Scientist: The target is the chemotaxis protein CheX from Heliomicrobium.

Target sequence: MDVKHIDPFLEALHNVLPMLGFQQITRGKLSVGERFVSGKGVIVLIGTTGDVAGNIAYNLTEEVSKKIASTMMGGMPVDTFDALAQSAVSELVNMLTANAAMTLESRQIKMDISPPTIILGQNSTVTICNSRFLTVEYVVDGMKIDVNFGFNQK

Starting binder: MRRRRELTEEEKREIKEMVRYAVRLFSGEDDVPVDITIEPSDEDYEVQVGKDTFPVPVPGYRIILRKRRR

All structures and binding changes here are computed, not measured.

The first mutant is E14L+L25I+F26V, in the binder's first helix. E14 hydrogen-bonds to the backbone of target M1, L25 rests against target L10, R27 and L30, and F26 against R27 and L30. What happens?

Colleague: Predicted affinity is about the same, so the starting binder remains the baseline. L14 meets target R132 and Q153, I25 keeps a backbone hydrogen bond to R27 but loses L10, and V26 only grazes the target. Gains and losses may cancel.

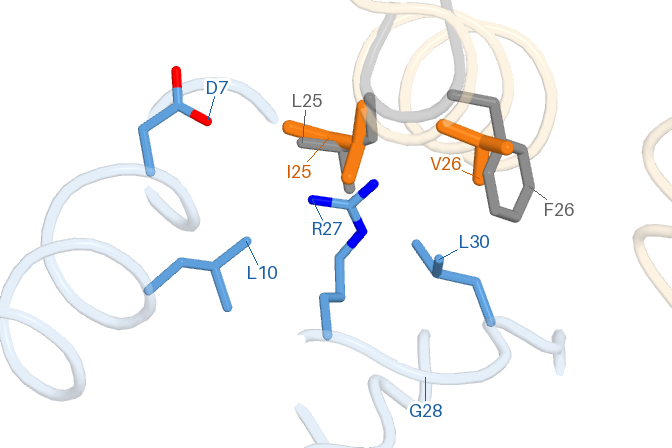
L25I and F26V near target L10, R27 and L30, with old side chains gray, new ones orange and target residues blue. Here and below, any dashes link polar atoms that lie close in one sampled model; the text follows the consensus of the predictions, so the two can differ.

Scientist: What about V34I, at a binder strand position with no steady target contact?

Colleague: It is predicted to weaken binding, and the binder's placement becomes uncertain. Contacts don't explain this, though the extra bulk might disturb the binder's own fold.

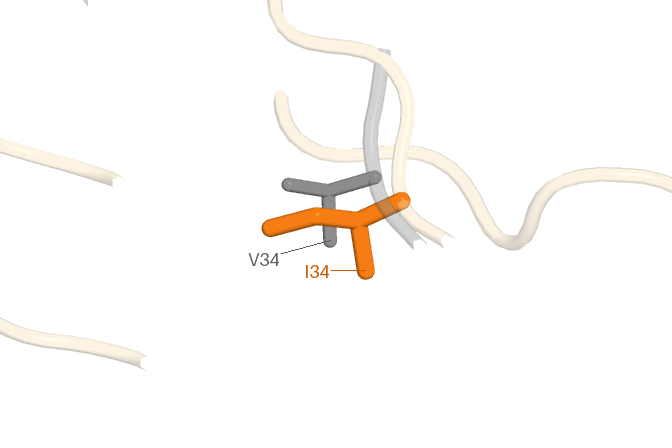
V34I laid onto the baseline's pose, with no target residue close enough to show.

Scientist: And P55L? This loop proline lies against target S31 and makes a backbone hydrogen bond with target V32.

Colleague: Predicted binding hardly changes, so proline stays. Leucine contacts K29 and pairs with the L30 backbone, suggesting the loop can shift along this target strand.

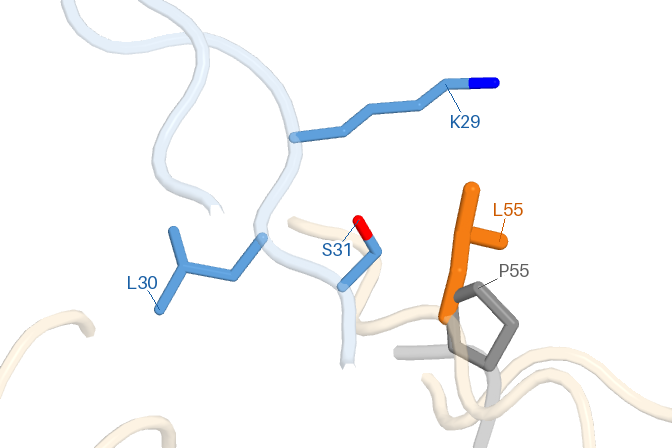
P55L beside target K29, L30 and S31.

Scientist: E11R changes a helix glutamate that forms a salt bridge with target R132.

Colleague: Predicted affinity is far lower, and no reliable binding position emerges. Putting a positive charge beside R132 probably turns attraction into repulsion.

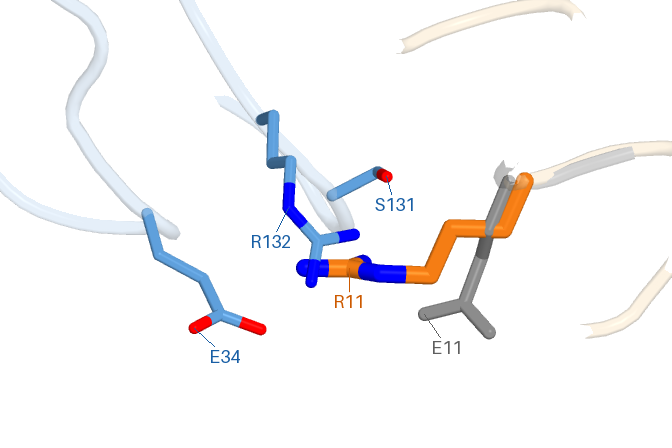
E11R laid onto the baseline's pose, near target E34, S131 and R132.

Scientist: How does L25V fare, given the leucine's contacts with target L10, R27 and L30?

Colleague: It is predicted to destabilize the complex severely, leaving the docking uncertain. Valine may be too short to fill this patch. The larger isoleucine was tolerated, although alongside other substitutions.

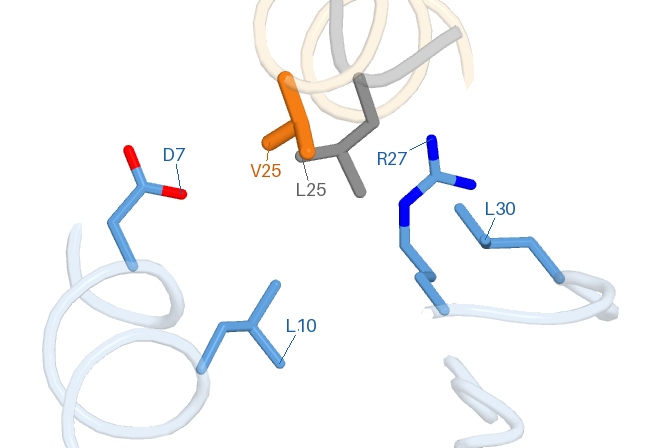
L25V laid onto the baseline's pose, near target L10, R27 and L30.

Scientist: Next is E6P+M18I+V56L. Loop residue E6 has no lasting contact, helix residue M18 touches target M1, V32, R132 and F133, and loop residue V56 just brushes target V32.

Colleague: Predicted affinity is higher, and this becomes the baseline. P6 stays clear of the target, I18 touches V3, and L56 covers L30, S31 and V32. Binder P57 gains a backbone hydrogen bond with target V32, which binder V58 now contacts too, while binder F54 loses L30 and L134. A better-seated loop could explain the gain, but no single substitution can take the credit.

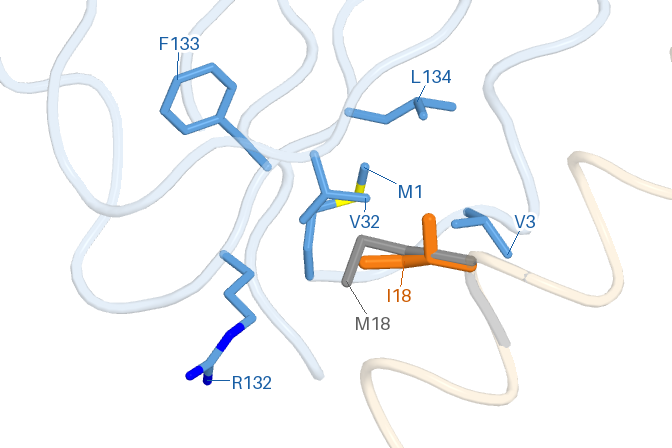
M18I near target M1, V3, V32, R132, F133 and L134.

Scientist: What does P57V do? That proline now rests on target S31 and pairs with the backbone of target V32.

Colleague: It is predicted to strengthen binding greatly, giving a new baseline. V57 makes backbone hydrogen bonds with both L30 and V32 of the target. Unlike proline, valine has a backbone NH to donate, and it favors an extended shape, so the loop probably pairs better with the target strand.

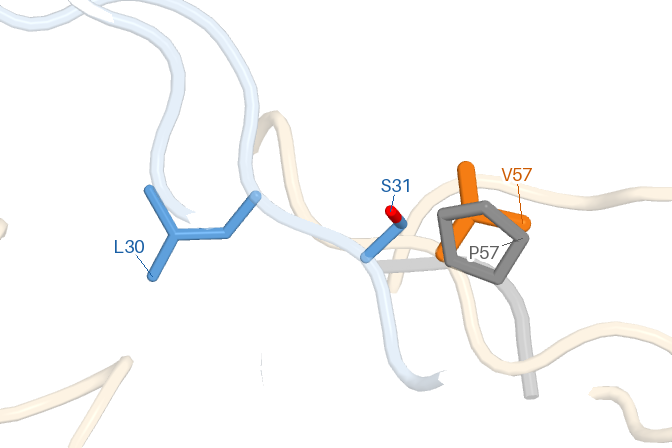
P57V beside target L30 and S31.

Scientist: D52T changes a loop residue without any steady target contact.

Colleague: Predicted affinity holds level, and the baseline stands. Threonine makes no lasting contact either.

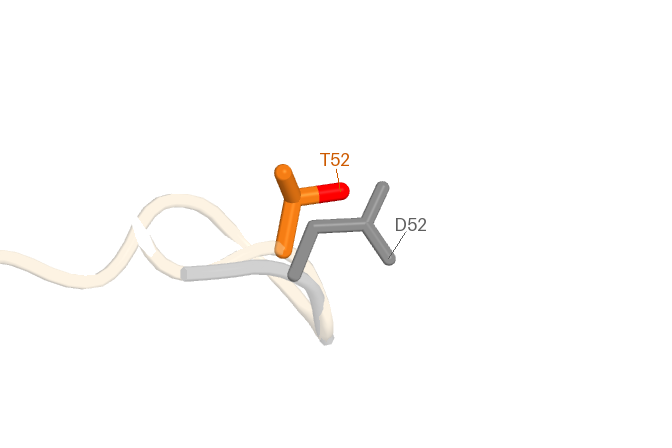
D52T, with no target residue close enough to show.

Scientist: And V57I, where valine pairs with the backbone of target L30 and V32?

Colleague: The complex is predicted to be about as stable, so valine stays. Isoleucine keeps the same hydrogen bonds, supporting the idea that this position works through its backbone.

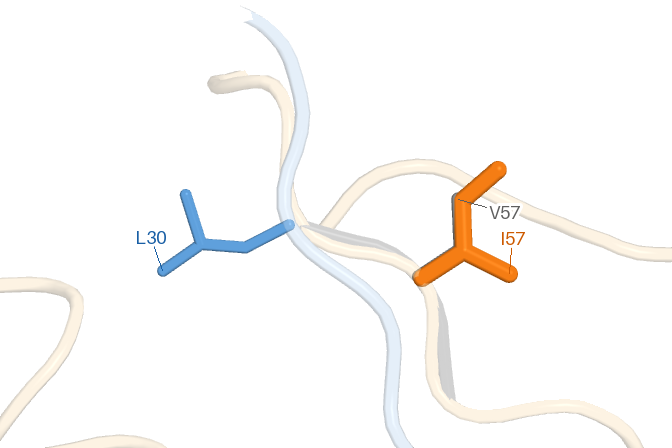
V57I beside target L30.

Scientist: What about L56Q? The leucine now lies against target L30 and S31.

Colleague: Predicted affinity drops steeply, and the binder has no dependable placement. Glutamine likely puts a polar amide where the target's L30 needs a hydrophobic partner.

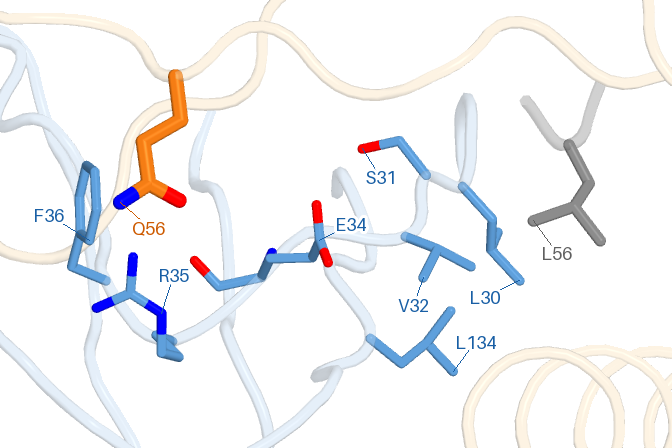
L56Q laid onto the baseline's pose, near target L30, S31, V32 and L134.

Scientist: V32L changes the binder's own V32, a loop residue with no stable contact to the target.

Colleague: This is predicted to stabilize the complex, and it becomes the baseline. Leucine has no steady contact either, and the only new feature is binder R5 approaching the like-charged target R132, which doesn't explain a gain. Better packing within the binder is one possibility.

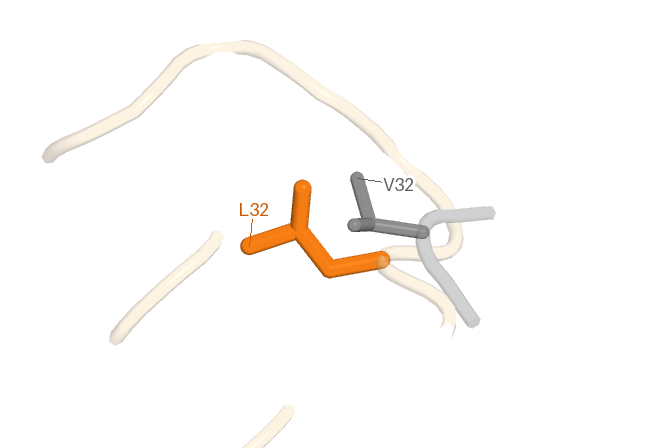
Binder V32L, with no target residue close enough to show.

Scientist: How about I15V, where the helix isoleucine leans on target R132?

Colleague: There is little change in predicted affinity, and isoleucine stays. The shorter valine scarcely reaches R132, but binder E11 now packs against that arginine, perhaps compensating.

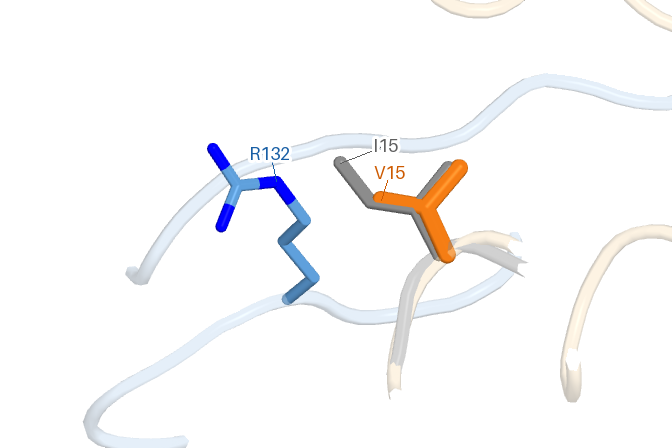
I15V beside target R132.

Scientist: Then E11Q. The glutamate forms a salt bridge with target R132 and also sits near the negative target E34.

Colleague: Predicted binding is much the same, so E11 remains. Glutamine only skims R132, and binder E14 also loses a salt bridge to that residue. These bridges seem dispensable, so E11R probably suffered from the added positive charge or bulk.

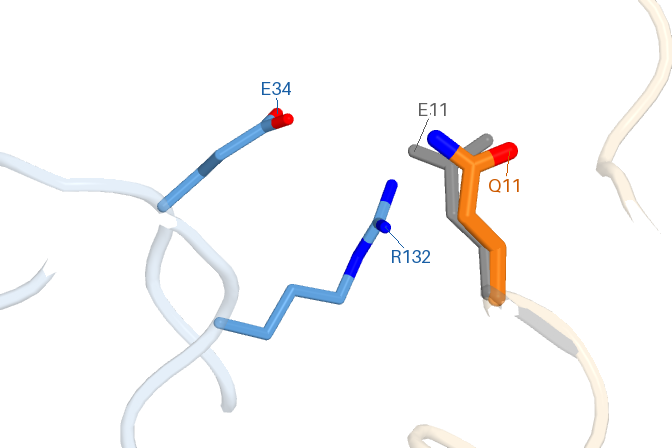
E11Q near target E34 and R132.

Scientist: What happens with V58L, whose loop valine contacts target V32?

Colleague: Predicted affinity is lower, so it isn't kept. Leucine still touches target V32, while binder E14 loses its salt bridge to R132. E11Q lost that bridge without a penalty, so the contacts leave this unexplained. Valine's shape may simply suit the extended backbone better.

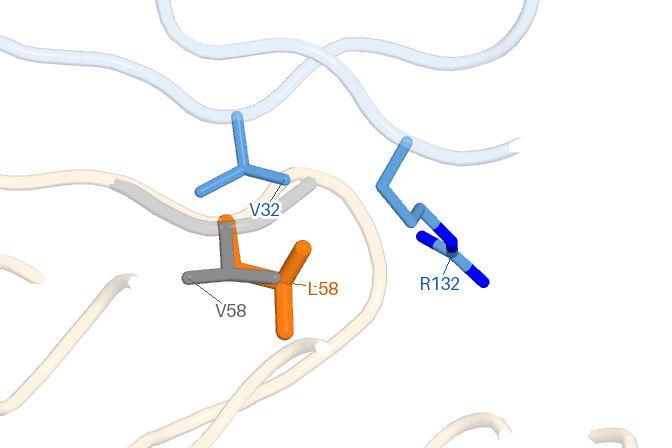
V58L near target V32 and R132.

Scientist: R24K alters a helix arginine that forms a salt bridge with target D7.

Colleague: It is predicted to leave binding essentially unchanged, and arginine stays. Lysine keeps the bridge, so either positive side chain appears to serve.

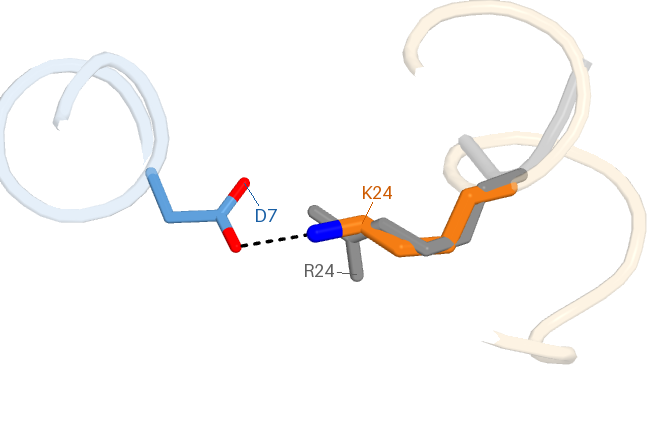
R24K beside target D7.

Scientist: And I15V+Y45H+V58M? I15 touches target R132, loop residue Y45 has no steady contact, and V58 touches target V32.

Colleague: Predicted affinity is comparable, so the baseline holds. V15 still meets R132, H45 stays clear, and M58 reaches target V32 and R132. Binder E11 and E14 lose their salt bridges to R132, possibly offset by new packing from M58 and binder I18. Position 58 can thus hold a longer, flexible side chain, at least in this combination.

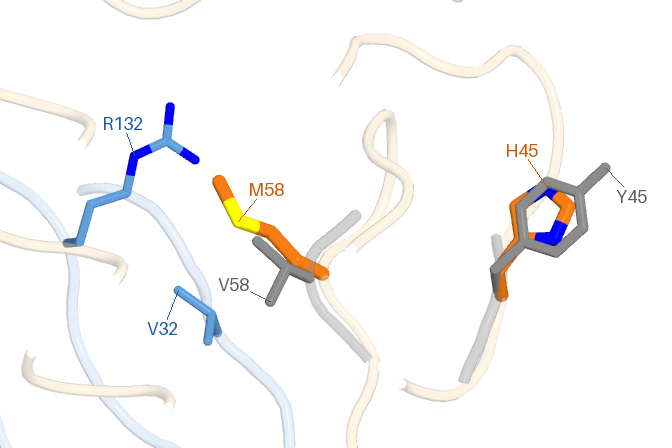
V58M and Y45H, with target V32 and R132 shown.

Scientist: Which design comes out best overall?

Colleague: The one carrying E6P+M18I+V32L+V56L+P57V. Its predicted affinity is far higher than the starting binder's, and its interface is modelled with confidence.

Final binder: MRRRRPLTEEEKREIKEIVRYAVRLFSGEDDLPVDITIEPSDEDYEVQVGKDTFPLVVPGYRIILRKRRR

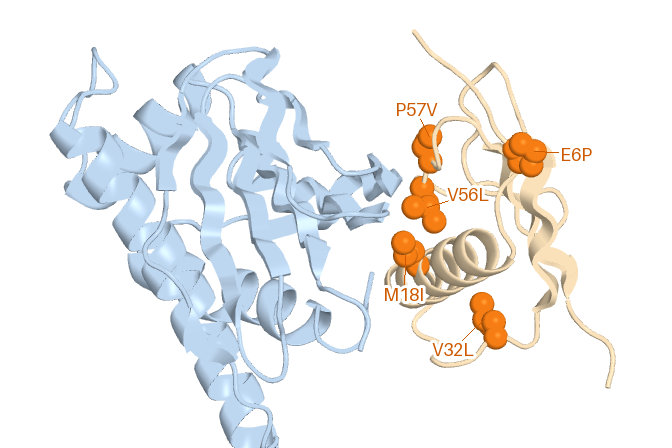
The final complex, with the target pale blue, the binder pale orange and side chains that differ from the start as orange spheres.

Scientist: So what does this target want from a binder?

Colleague: The predictions favor a loop at binder positions 55 to 58 running along target K29 to V32. It needs a hydrophobic side chain such as leucine at 56 and a free backbone NH at 57, from valine or isoleucine. Valine suits 58 better than leucine does.

On the binder's helix, they favor leucine at 25 against target L10 and R27, with a positive residue at 24 facing D7. I18 covers target V32 and L134, while Y21 sits against V3, I6 and L134 and hydrogen-bonds to D7, though Y21 was never varied. Position 11 can be acidic or neutral beside target R132.

Away from the interface, the predictions prefer leucine at binder 32 and valine at binder 34. The residues to avoid are arginine at 11, valine at 25, glutamine at 56 and proline at 57.